Fitting a nanobody to a Desulfofustis HEAT repeat-containing protein

The site posed a problem of mixed chemistry: its helices placed greasy side chains among many acidic ones and a few arginines, so a binder had to cover nonpolar surface while accommodating the charges beside it.

Target sequence: MDDELLQVIKDFLNMGHVDNIVAMFHRGACPFGWTGAILDDERLTVRLGVAVVFEELQRRRAERMGSAISSLMPLLASEHAYLRGDAITVLGFIATPEALELIRAQADDPHPLVREIVADILTEQPDRGEQSGS

Starting nanobody: QVQLVESGGGLVQAGGSLRLSCTASGRDVSDYDYAWFRQAPGKEREFLATVRRSFGAKYYMDSVKGRFTISRDKGKNTVYLQMDSLKPEDTAVYYCTAIDYLNYEPKYWGQGTQVTVSS

Folding the sequences together gives this model.
Amino acid sequence: MDDELLQVIKDFLNMGHVDNIVAMFHRGACPFGWTGAILDDERLTVRLGVAVVFEELQRRRAERMGSAISSLMPLLASEHAYLRGDAITVLGFIATPEALELIRAQADDPHPLVREIVADILTEQPDRGEQSGS
Amino acid sequence: QVQLVESGGGLVQAGGSLRLSCTASGRDVSDYDYAWFRQAPGKEREFLATVRRSFGAKYYMDSVKGRFTISRDKGKNTVYLQMDSLKPEDTAVYYCTAIDYLNYEPKYWGQGTQVTVSS
Repeated sequence: MDDELLQVIKDFLNMGHVDNIVAMFHRGACPFGWTGAILDDERLTVRLGVAVVFEELQRRRAERMGSAISSLMPLLASEHAYLRGDAITVLGFIATPEALELIRAQADDPHPLVREIVADILTEQPDRGEQSGS
Repeated sequence: QVQLVESGGGLVQAGGSLRLSCTASGRDVSDYDYAWFRQAPGKEREFLATVRRSFGAKYYMDSVKGRFTISRDKGKNTVYLQMDSLKPEDTAVYYCTAIDYLNYEPKYWGQGTQVTVSS
């Protein structure tokens, strides 16, 4: 991973230049496998920026978003509830069957705000997997 | 096109709690992020917390993390700010805002509600 490029991406998100980062993912200039490293930042605007980027990629129906999943998995075990919640949010925008299974696995998170995020994501998903009533 | 009405402000002693409400009405209210800002006397407006339009993801400034909780009720188009362990430094006018998610800019503001924390 190019540490200088990673820092530039984080700095752009911190400045609100989300469109630049969306374009980088779309063109393959930023590998999706970097997502977890980008998200793991103490700065709120960087983490918010990652969520906005993935929401926009979902809206544009970007391909290969699922390749970000492996980089997010360590964050699901973070001691910080906010980081677990932020990783779950990004998985919600990825919305592949694998991402949704990982989200469902977090339904019993010890932190109530994380459980709320899981519930909200599963309620907001279109009919792509399980139906209500199971 | 979005109108925001805040309520729940008032006078409270240090260590106390208040819950602010912000009801959104108008066109496309579900398409915005919602946030709370505050402005203390003689200071610039300060961002506190936001709740995202999708999935209810929440983001807090360090100055309020652990003491304030933002939430929303999608069925009522209402955003809340639960404020616990209040300090005199929290005295301010609190504003609800609707934010265009892509550019992080407040687009609509409420009129504000006064919170006063006495020592």

Residues were numbered sequentially along each chain, not by an antibody scheme. Nothing here was made or assayed, and all structures and binding effects were computed. Each mutant carried one swap in the nanobody and was compared with the template, the best design up to that point.

Swapping tyrosine 59 to glutamine, in CDR2, was predicted to diminish binding greatly. The tyrosine had rested against the target's Leu44 and Leu48. The mutant could not be placed reliably, but glutamine was probably a poor cover for those leucines.

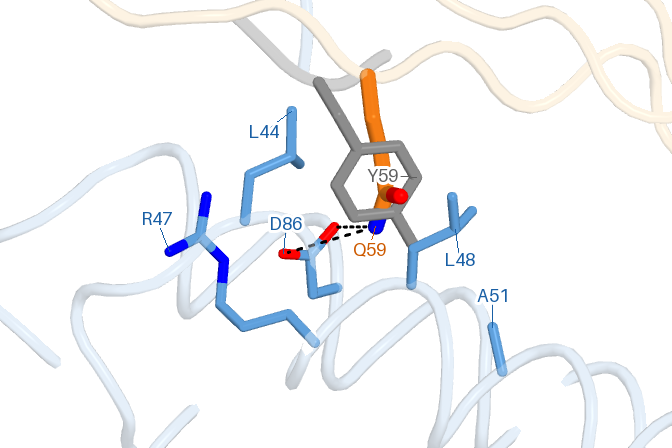
Tyrosine 59 to glutamine near target Leu44 and Leu48, with the old side chain gray, the new one orange and target residues blue. The close-ups each come from a single predicted structure, whose polar contacts are dashed; the text follows the consensus of the predictions, so the two can differ.

With arginine 52 to aspartate, also in CDR2, predicted affinity fell steeply. The arginine had lain against the target's Leu48 and formed a salt bridge with Glu55. No trustworthy pose emerged, though an acid facing that glutamate would presumably be repelled.

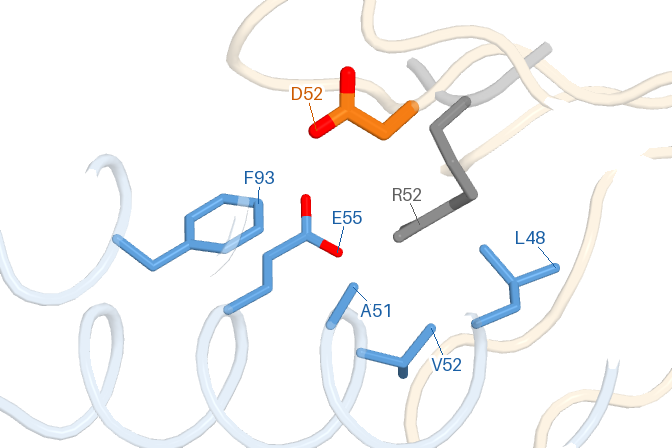
Arginine 52 to aspartate near target Leu48 and Glu55.

Changing arginine 52 to asparagine likewise gave much lower predicted affinity, and an uncertain pose. Since a neutral residue also fared badly, repulsion could hardly be the whole story. Arginine's reach to the target's Leu48 and its charge pairing with Glu55 both plausibly mattered.

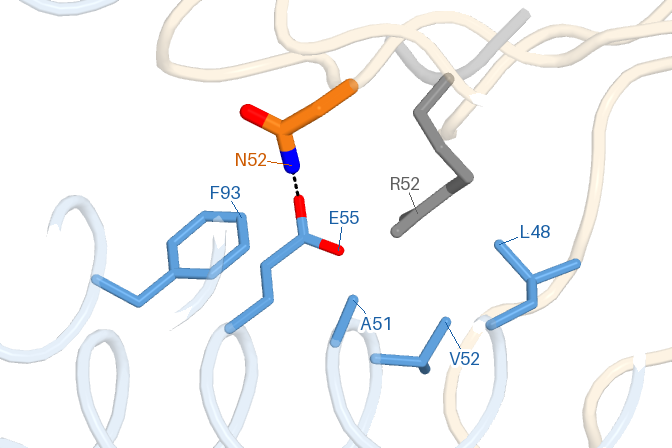
Arginine 52 to asparagine near target Leu48, Val52 and Glu55.

Tyrosine 59 to lysine was expected to reduce affinity sharply. The binding geometry was unresolved, but a flexible, charged chain seemed no substitute for a flat ring on the target's Leu44 and Leu48.

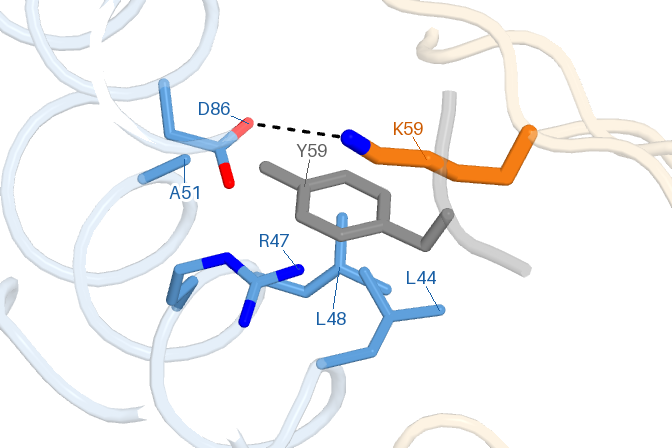
Tyrosine 59 to lysine near target Leu44, Arg47 and Leu48.

For phenylalanine 55 to leucine, in CDR2, predicted affinity was lower. The phenylalanine had contacted the target's Gly92, Phe93, Ile121 and Glu124, and its backbone had hydrogen-bonded to Glu124. Leucine may have been too small to fill that space, although its placement remained in doubt.

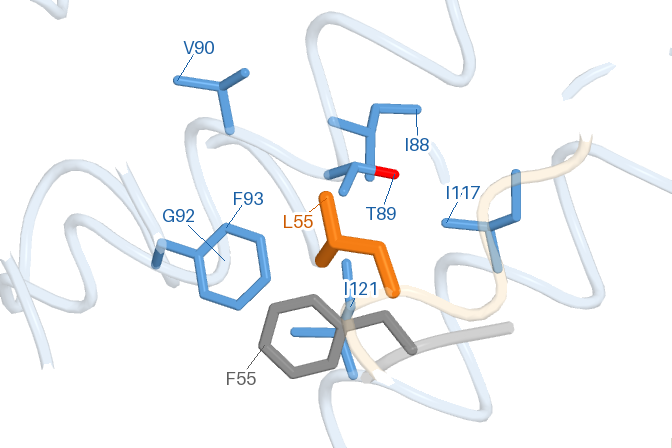
Phenylalanine 55 to leucine, overlaid on the template's pose, near target Gly92, Phe93 and Ile121.

Serine 54 to arginine, in CDR2, was predicted to boost binding. The serine had hydrogen-bonded to the target's Glu55 and touched Phe93. Arginine lay against both and reached further, making a hydrogen bond to Gln58 and a salt bridge with Glu124, which probably explained the gain. This mutant became the template.

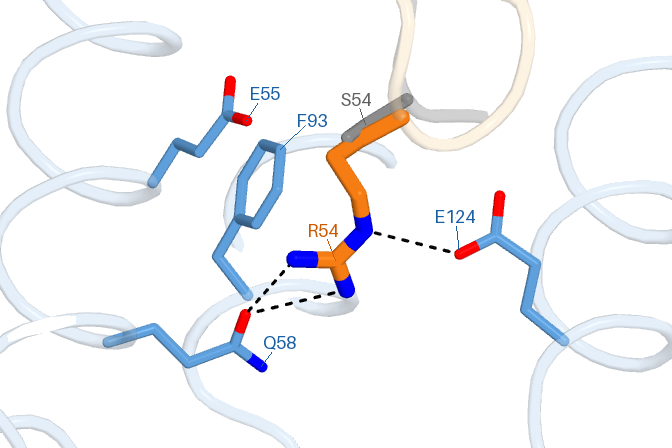
Serine 54 to arginine among target Glu55, Gln58, Phe93 and Glu124.

Predicted affinity dropped far below the new template's with arginine 54 to leucine. Leucine still touched the target's Glu55 and Phe93 but could not bond to Gln58 or Glu124. The binder's Lys74 paired with Glu124 instead, apparently without compensating, and its Tyr104 lost contact with the target's Gly16 and Val18.

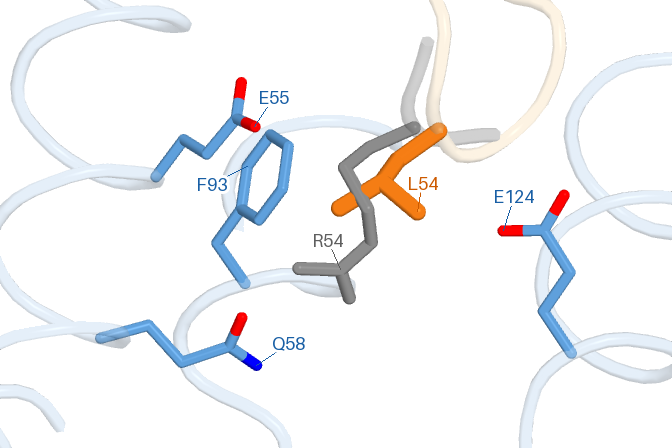
Arginine 54 to leucine among target Glu55, Gln58, Phe93 and Glu124.

Arginine 54 to tyrosine was expected to reduce affinity substantially. The ring also met the target's Glu55 and Phe93 without arginine's polar links, suggesting that bulk alone was insufficient. The binder's Arg53 also came near the like-charged target Arg59, and its Leu102 left Glu56.

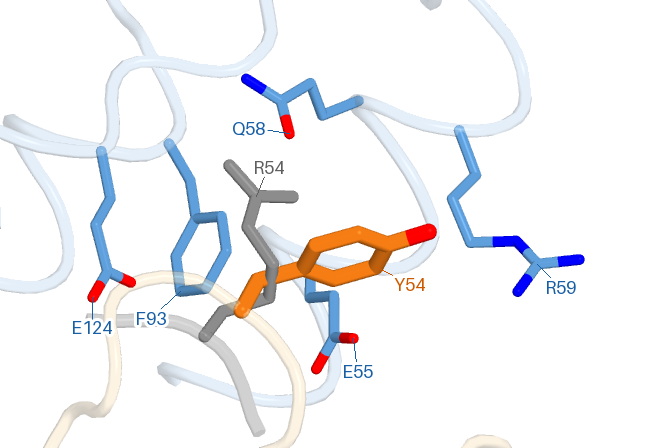
Arginine 54 to tyrosine near target Glu55, Arg59, Phe93 and Glu124.

In CDR3, leucine 102 to arginine gave higher predicted affinity. The contacts did not explain why. Leucine had touched the target's Glu56, whereas arginine sat near the positive Arg59. The binder's Tyr101 also lost its hydrogen bond to Glu56, and Tyr104 withdrew from Gly16 and Val18. Broader attraction to the acidic surface was one possibility. The swap was carried into the template.

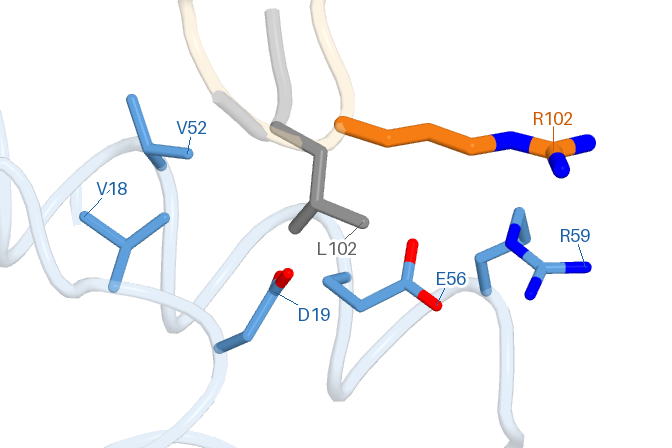
Leucine 102 to arginine near target Asp19, Glu56 and Arg59.

Predicted affinity fell when the swap was arginine 102 to glycine. Glycine removed the like-charge encounter with the target's Arg59 but only grazed Val18 and Asp19. A long, positive side chain seemed to be worth that repulsion.

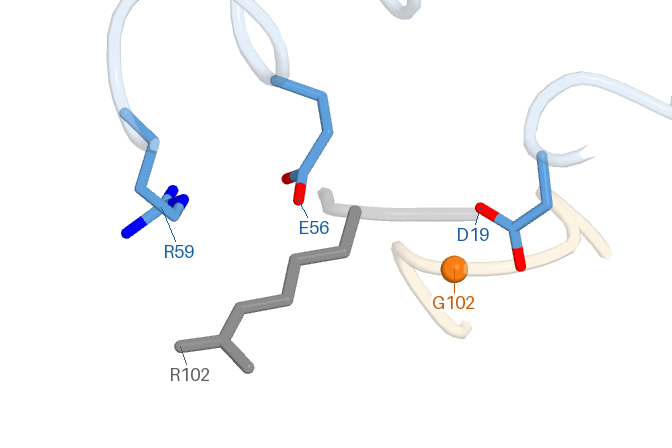
Arginine 102 to glycine near target Asp19, Glu56 and Arg59.

Tyrosine 59 to leucine was predicted to diminish binding severely. Leucine kept contact with the target's Leu44 but not Leu48. Nearby, the binder's Phe55 lost its backbone hydrogen bond to Glu124, while Gly56 gained one to Asp120. Taken with glutamine and lysine, this suggested that the position needed the ring's breadth as well as nonpolar character.

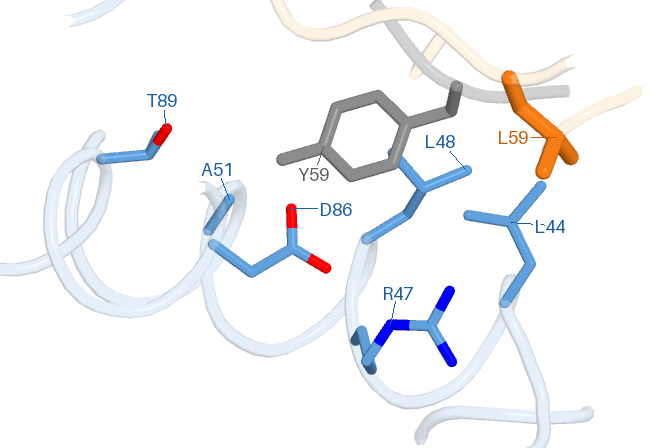
Tyrosine 59 to leucine near target Leu44, Leu48 and Asp86.

Alanine 57 to proline, in CDR2, was expected to enhance affinity. Alanine had only brushed the target's Thr89 and Ile117, while proline settled against both and against Asp86. The binder's Arg54 gained a salt bridge with Glu55, and Phe55 added contacts with Thr89 and Asp120. Closer packing, and perhaps a stiffer loop, apparently outweighed the loss of Phe55's backbone bond to Glu124 and of contacts from the binder's Phe47 and Met61 to Leu44. The proline joined the template.

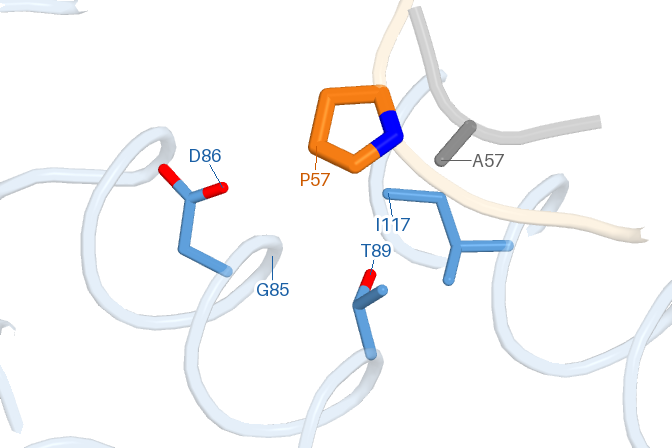
Alanine 57 to proline beside target Asp86, Thr89 and Ile117.

With arginine 102 to asparagine, predicted affinity was far lower. In this template the arginine lay along the target's Glu56 and Arg59, whereas asparagine made only glancing contact with Val18, Val52 and Glu56. As with glycine, lost reach and charge were plausible causes.

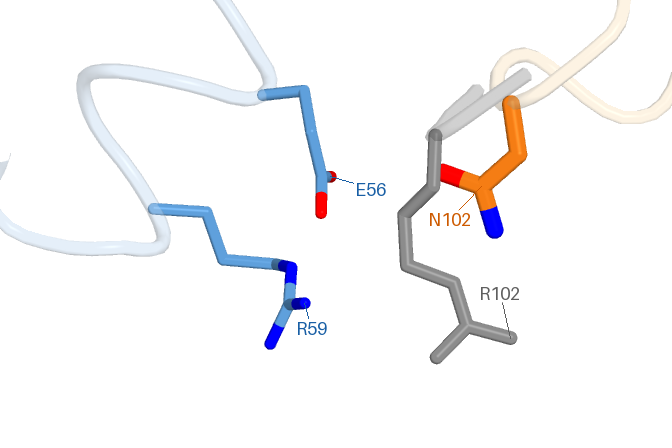
Arginine 102 to asparagine near target Glu56 and Arg59.

Arginine 54 to isoleucine brought a large fall in predicted affinity. Isoleucine touched the target's Glu55 and Phe93, but the salt bridges with Glu55 and Glu124 and the hydrogen bond to Gln58 were gone. CDR3 contacts shifted too, loosening from the target's Glu56 and Arg59 and increasing at Gly16, Gly49 and Val52. Again, packing seemed unable to replace arginine's polar links.

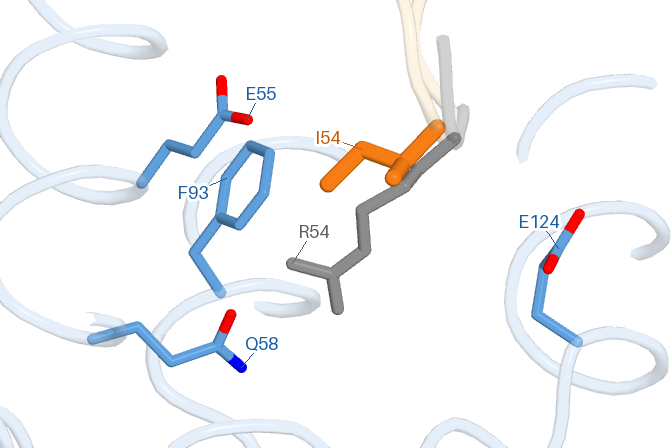
Arginine 54 to isoleucine among target Glu55, Gln58, Phe93 and Glu124.

Glycine 56 to lysine, in CDR2, was expected to reduce affinity. Glycine had scarcely met the target's Thr89 and Ile117, and lysine lay against Asp120 without forming a salt bridge. Despite small gains elsewhere, the binder's Phe55 lost Thr89 and Asp120, and Pro57 lost Asp86. The added side chain may have unsettled the loop.

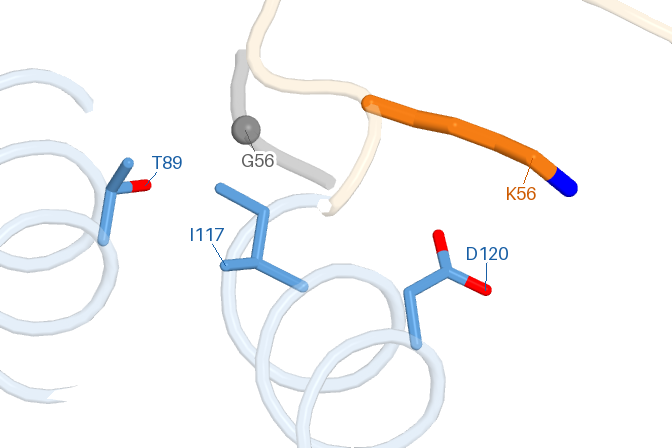
Glycine 56 to lysine near target Thr89, Ile117 and Asp120.

The best design combined serine 54 to arginine, alanine 57 to proline and leucine 102 to arginine. Its interface was modelled with confidence, and its predicted affinity was far higher than the starting nanobody's.

Final nanobody: QVQLVESGGGLVQAGGSLRLSCTASGRDVSDYDYAWFRQAPGKEREFLATVRRRFGPKYYMDSVKGRFTISRDKGKNTVYLQMDSLKPEDTAVYYCTAIDYRNYEPKYWGQGTQVTVSS

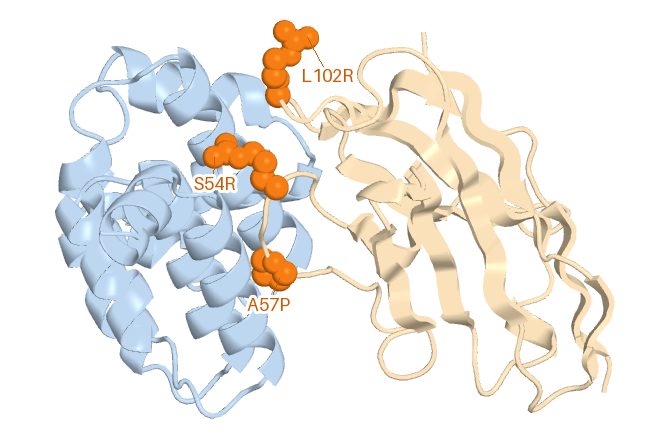
The final complex, with the target pale blue, the binder pale orange and the changed side chains as orange spheres.

Overall, the predictions favored a CDR2 that met the target's acids with long, positive side chains: Arg52 at Glu55, and Arg54 spanning Glu55, Gln58 and Glu124. They favored aromatic rings on the nonpolar patches, with Phe55 against Gly92, Phe93 and Ile121, and Tyr59 across Leu44 and Leu48, finally also hydrogen-bonding to Asp86. Between these, they preferred glycine at 56 and proline at 57, the latter against Asp86, Thr89 and Ile117. In CDR3 they preferred arginine at 102, for less certain reasons. The binder's Arg53, Lys58, Tyr101 and Tyr104 also contacted the target but were never varied.

The modelled results argued against short neutral or acidic residues at binder position 52, hydrophobic replacements at 54, giving up the rings at 55 and 59, and short side chains at 102. Positive charge was not favored everywhere, since lysine at either 56 or 59 lowered predicted affinity.